# Side-chain swaps in a minibinder against a WYL domain-containing protein

The target is a WYL domain-containing protein from *Escherichia coli*.

Target sequence: GIARILPLRNGRLITCLTDNQEPSPCLIWLPAPNITATFPECFSQLILAIRQCIHISLMTERWYPSLEPCRLIYYSGSWYLIALQKGKLQVFPLADIKSVSLTSERFERRGHIHSLVAEERFISALPHFPFIHKLINTFNL

Starting binder: SEEEEIKYIYLLFDLVKYFIKNPDLSVEERKEVLKEALEEFKKEVSSPRLIKKAERFFEKLISNSEEFKKLIKEQ

Every structure and binding effect described here is computed rather than measured.

## 1. L12I

L12I, in binder helix 1, is predicted to leave binding about the same. Leucine rests against target I132, whereas isoleucine only grazes it. Keeping a hydrophobic side chain of the same size may be enough. The starting design remains the running best.

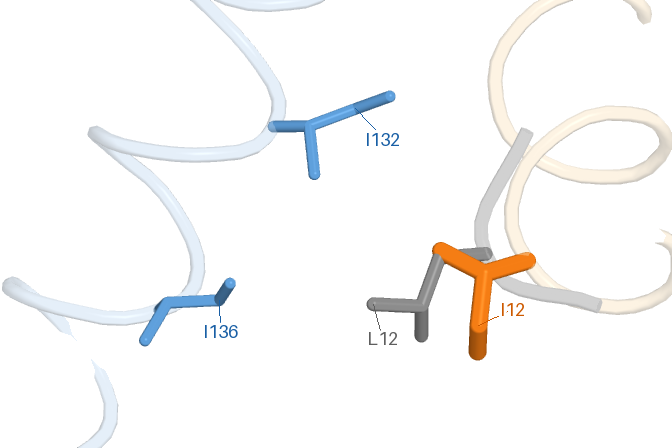
L12I beside target I132 and I136, with the old side chain gray, the new one orange and target residues blue. Throughout, dashed lines are the polar contacts of just the one model drawn; the description keeps to bonds found in a majority of the models.

## 2. Y10L

Y10L, also in helix 1, is predicted to improve binding. Tyrosine touches target L116, R121 and F122 and hydrogen-bonds to the L116 backbone. Leucine keeps only R121 and F122, but binder L12 now reaches target I136, and binder D14 settles against target R121. The smaller side chain may let the helix seat better. This mutant becomes the running best.

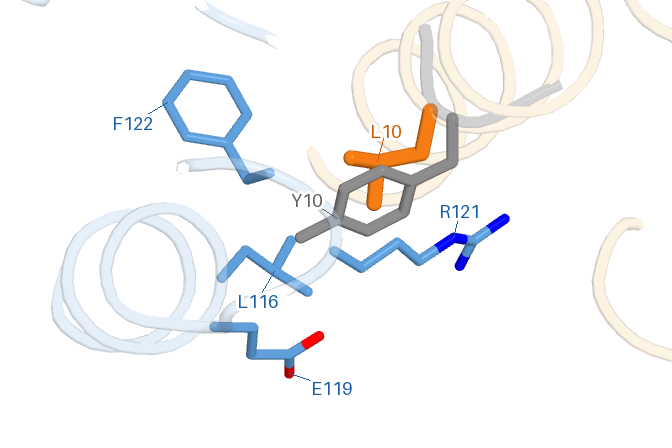
Y10L with target L116, E119, R121 and F122.

## 3. E3Y

Little change in binding is expected from E3Y, near the start of helix 1. Tyrosine retains glutamate's contact with target H112 and adds L116, while binder K7 comes near the like-charged target R121. The extra packing brings no net benefit, and E3 stays.

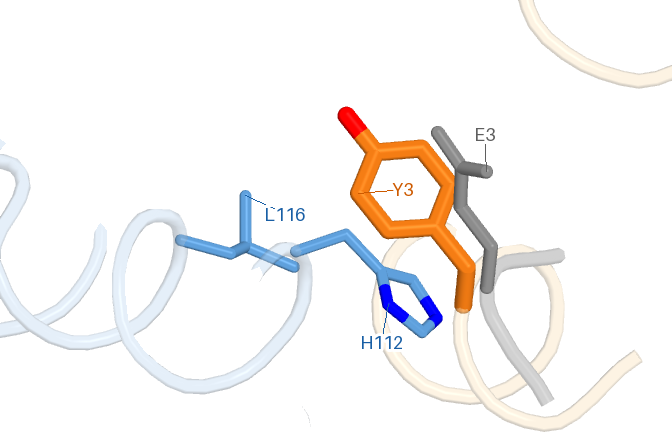
E3Y beside target H112 and L116.

## 4. F13Y

F13Y, midway along helix 1, is predicted to be neutral. Both rings lie against target F122, A125, F129 and I132. This nonpolar patch seems to tolerate the hydroxyl without rewarding it, and F13 is retained.

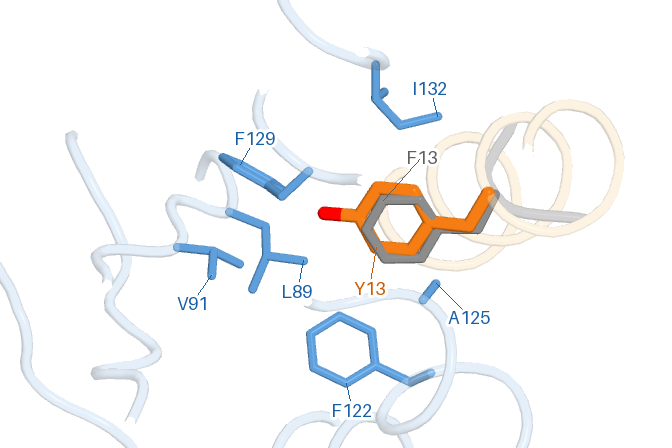
F13Y among target F122, A125, F129 and I132.

## 5. L12K

L12K is expected to hurt binding. In the running best, this helix 1 leucine meets target I132 and I136, while lysine merely brushes I136. Since isoleucine is tolerated here, the likely problem is a charge facing two hydrophobic side chains. The swap is dropped.

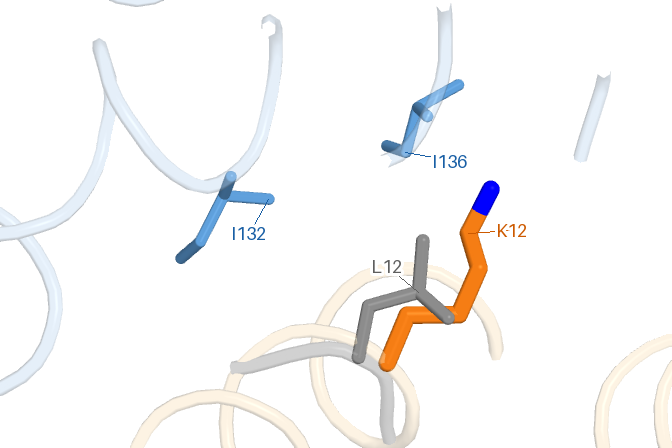
L12K beside target I132 and I136.

## 6. E67S

In helix 4, E67S makes little difference to predicted binding. Glutamate only skims target T138 and F139, and serine makes no lasting contact, so there is apparently little to lose. The running best keeps E67.

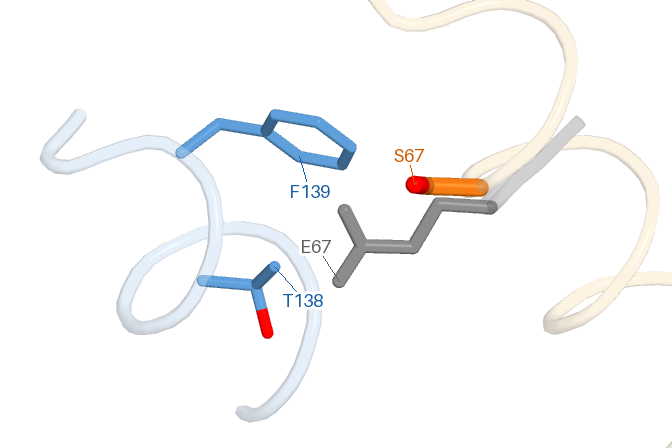
E67S near target T138 and F139.

## 7. E3G, I6L and F13E

Together, the helix 1 swaps E3G, I6L and F13E are predicted to impair binding. Glycine gives up target H112, while leucine keeps target I113 and L116 and adds L89. Glutamate inherits phenylalanine's nonpolar neighbors, target F122, A125, F129 and I132. Burying a charge there is probably costly, and glycine may weaken the helix, but the effects cannot be separated. None is kept.

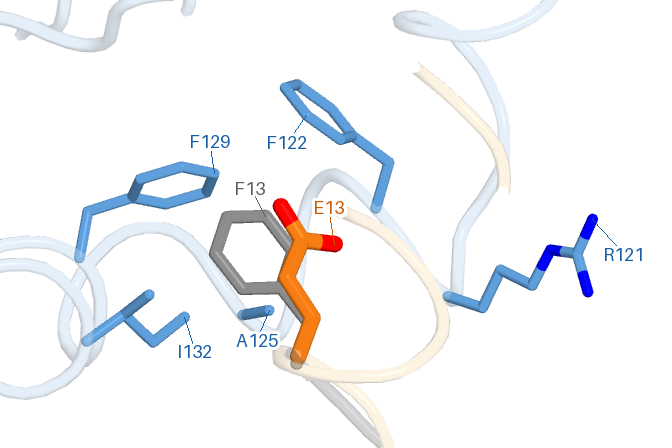
F13E with target R121, F122, A125, F129 and I132.

## 8. E2A, K17P and E74D

The mutant combining E2A and K17P in helix 1 with E74D in helix 4 is expected to hurt binding severely. Beforehand, binder E2 and E74 form salt bridges with target R110 and K134, respectively, and binder K17 hydrogen-bonds to target S124 and the R121 backbone. The mutant cannot be placed reliably on the target. Proline is a plausible culprit because it disrupts helices and cannot make lysine's bonds, though the other swaps may contribute. All three are discarded.

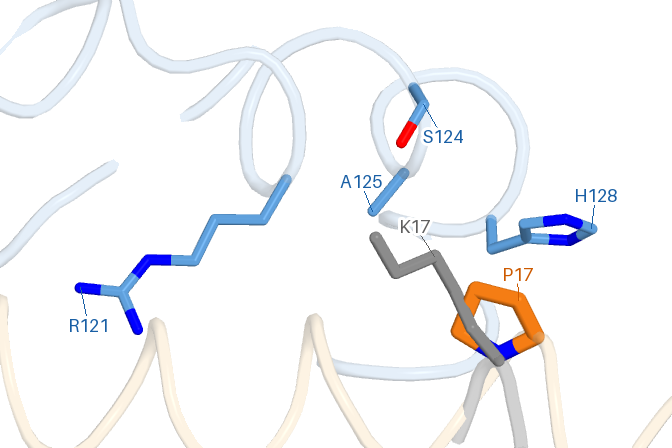
K17P with target R121, S124, A125 and H128.

## 9. I6K

I6K, early in helix 1, is expected to help binding. Isoleucine lies against target I113 and L116. Lysine keeps L116 and adds a hydrogen bond to target S115 and a salt bridge to E119, although binder E2 loses its bridge to target R110. Lysine seems suited to this mixed surface, offering a hydrocarbon stem for packing and a charged tip for polar partners. I6K joins Y10L in the running best.

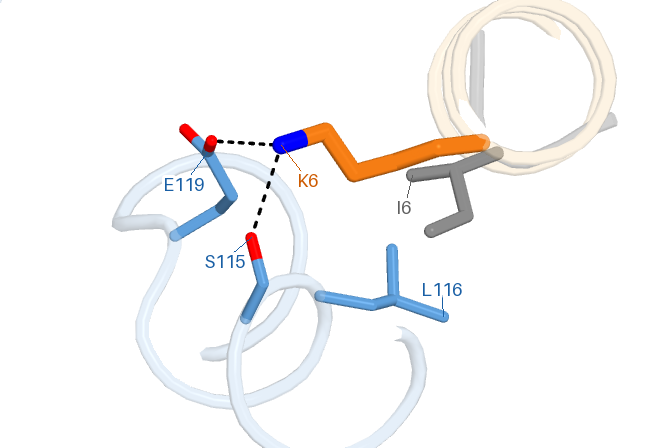
I6K with target S115, L116 and E119, the old binder overlaid on the new pose.

## 10. F13I, E67K and F68L

Predicted binding holds steady when F13I in helix 1 is combined with E67K and F68L in helix 4. Isoleucine keeps target F122, A125 and F129 but loses I132. Lysine meets target T138 and F139 as glutamate does, while leucine loosens phenylalanine's contacts with target L135 and F139. Smaller hydrophobic residues appear acceptable in this combination, but the running best is unchanged.

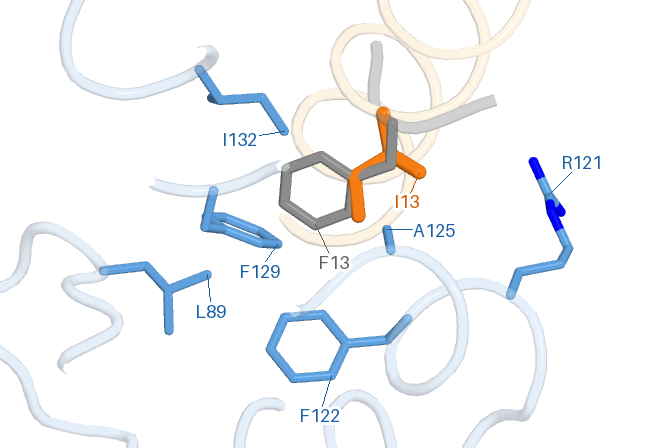
F13I among target F122, A125, F129 and I132.

## 11. K17M

K17M is predicted to impair binding. From helix 1, lysine hydrogen-bonds to target S124 and the R121 backbone. Methionine rests against target A125 and H128 but makes neither bond, suggesting that a long side chain cannot substitute for lysine's amino group. K17 stays.

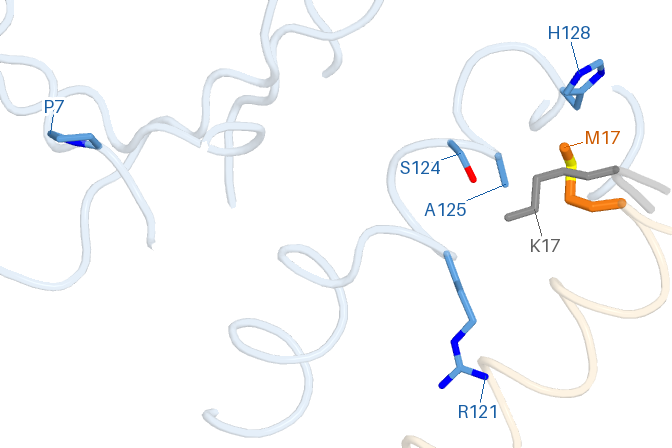
K17M beside target R121, S124, A125 and H128.

## 12. F19L

Late in helix 1, F19L is expected to hurt binding greatly. Neither side chain has a stable target contact, and the only loss is a hydrogen bond from binder K60 to the backbone of target N140. The contacts do not explain so large an effect, though the ring may support the binder's own fold. F19 is retained.

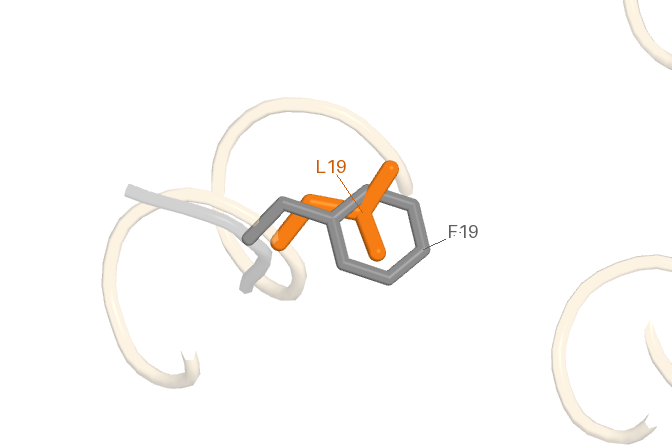
F19L, with no target residue near enough to draw.

## 13. F13I

On its own, F13I is predicted to have little effect on binding. As in mutant 10, isoleucine holds target F122, A125 and F129 and releases I132. This patch apparently accepts hydrophobic bulk without requiring an aromatic ring. The running best keeps phenylalanine.

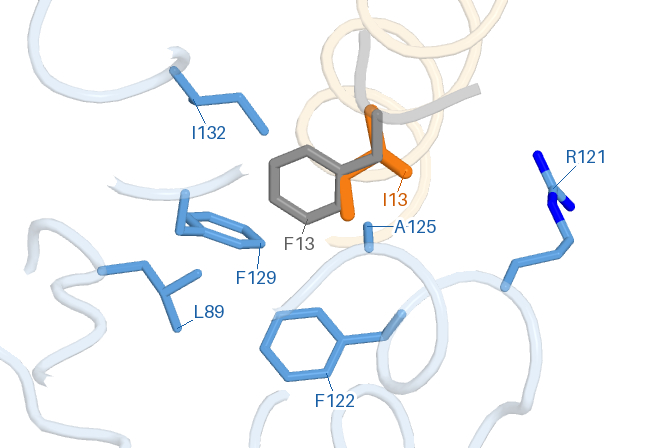
F13I with target L89, R121, F122, A125, F129 and I132.

## 14. K17A, E36V and E67Q

K17A, E36V and E67Q, in helices 1, 2 and 4, are together predicted to impair binding sharply. In the running best, K17 bonds to target R121 and S124, E36 has no persistent target contact, and E67 touches target T138 and F139. No trustworthy complex emerges for the mutant. Losing lysine's hydrogen bonds would fit the K17M result, but no single swap can be blamed. All are dropped.

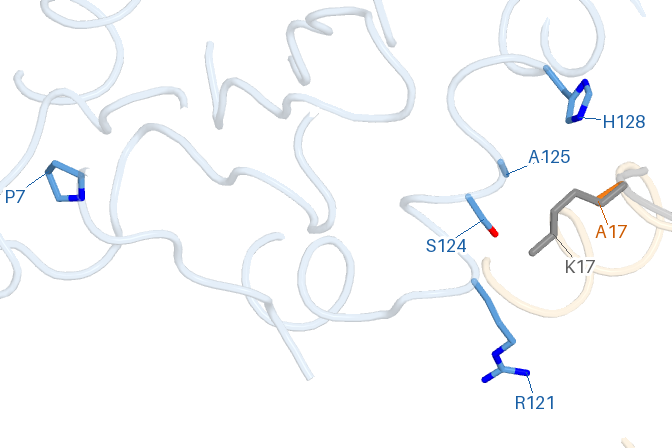
K17A near target R121, S124, A125 and H128.

## 15. F68D

F68D is expected to hurt binding badly. Phenylalanine in helix 4 sits against target L135 and F139, whereas the aspartate mutant has no dependable bound arrangement. Leucine is tolerated here in mutant 10, so the likely cause is a short, charged group in a hydrophobic site. The swap is rejected.

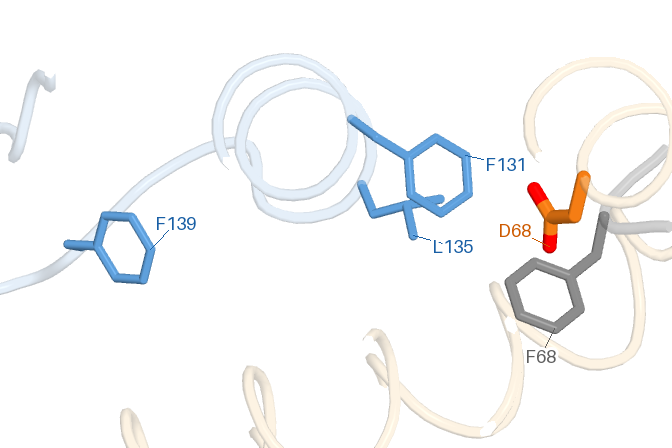
F68D with target F131, L135 and F139.

## 16. Q75M

At the binder's C-terminus, Q75M is predicted to impair binding. Both side chains touch target F131, and binder F57 even gains a contact with target L135, so the contacts leave this result unexplained. Q75 stays.

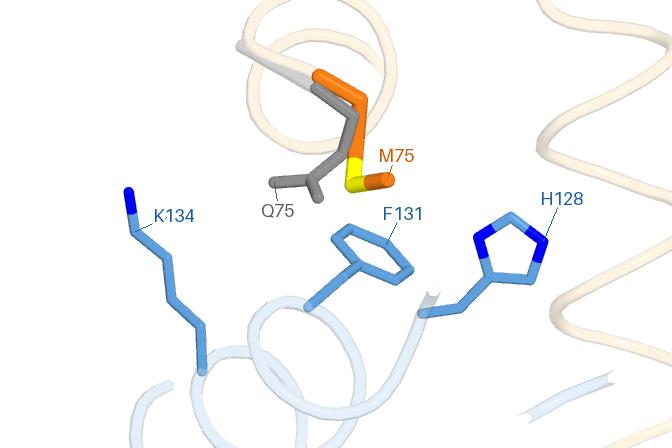
Q75M beside target H128, F131 and K134.

## 17. V16A, L61M and F68L

V16A, L61M and F68L, in helices 1, 3 and 4, are jointly predicted to improve binding. Alanine keeps valine's contacts with target F131 and I132, methionine keeps target F139, and the new L68 retains F139 but loses L135. Binder F57 now reaches target L135 and F139, while binder K60 loses its hydrogen bonds to the target backbone at F139 and N140. The hydrophobic cluster may fit better after repacking, though no swap can be credited alone. All three enter the running best.

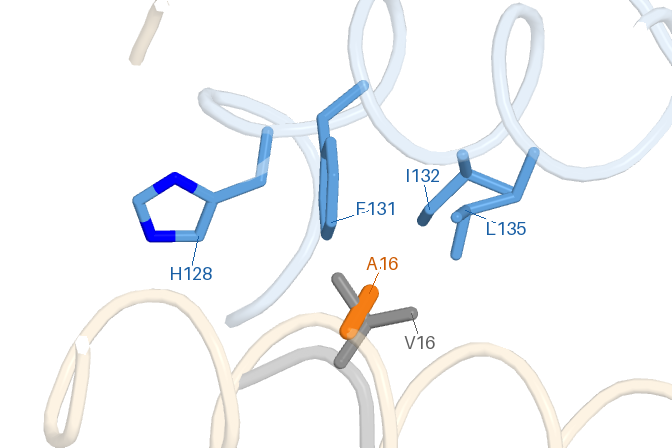
V16A with target H128, F131, I132 and L135.

## 18. Y8M

Y8M, in helix 1, is expected to help binding. Tyrosine has no consistent target contact, and methionine only just reaches target L141. Elsewhere, binder K6 gains target H112 and binder L12 regains target I132, so the benefit may come indirectly from how the helix settles. The swap is kept.

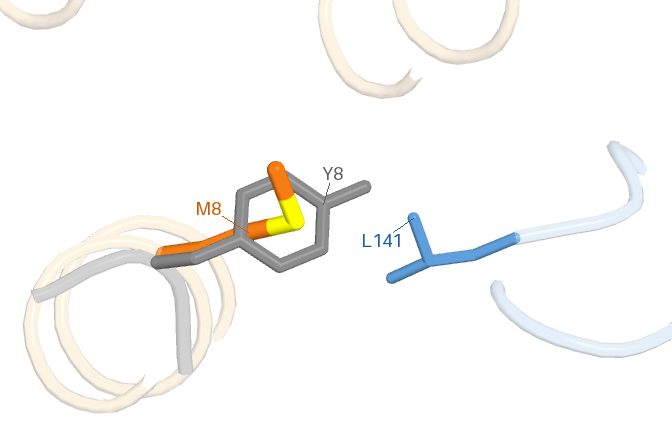
Y8M near target L141.

## The final design

The overall best carries I6K, Y8M, Y10L, V16A, L61M and F68L, and is predicted to bind far better than the starting design.

Final binder: SEEEEKKMILLLFDLAKYFIKNPDLSVEERKEVLKEALEEFKKEVSSPRLIKKAERFFEKMISNSEELKKLIKEQ

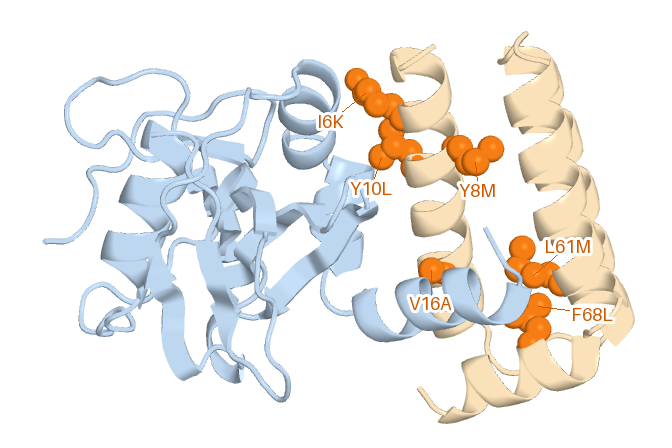
The final complex, with the target pale blue, the binder pale orange and side chains that differ from the start as orange spheres.

## What this target wants from a binder

The predictions favor a hydrophobic face on binder helix 1. Leucine is preferred to tyrosine at position 10, against target L116, R121 and F122. Position 12 accepts leucine or isoleucine near target I132 and I136, and position 13 accepts phenylalanine, tyrosine or isoleucine against target F122, A125 and F129.

They also favor a lysine at each end of that face: binder K6 for target S115 and E119, and binder K17 for target S124 and the R121 backbone. Binder D14 and E74 add modelled salt bridges to target R121 and K134, though neither is tested alone.

Binder F57, M61, L68 and L71 cover a second hydrophobic patch around target F131, L135 and F139, with A16, M61 and L68 favored as a set. At the margins, the predictions prefer binder M8, F19 and Q75 for reasons the contacts do not settle, while positions 3 and 67 tolerate some change.

The predictions argue against charges at binder positions 12 and 68, and probably 13, and against replacing K17 with a side chain that cannot donate hydrogen bonds. They also caution against treating a residue such as F19 as dispensable because it has little contact with the target.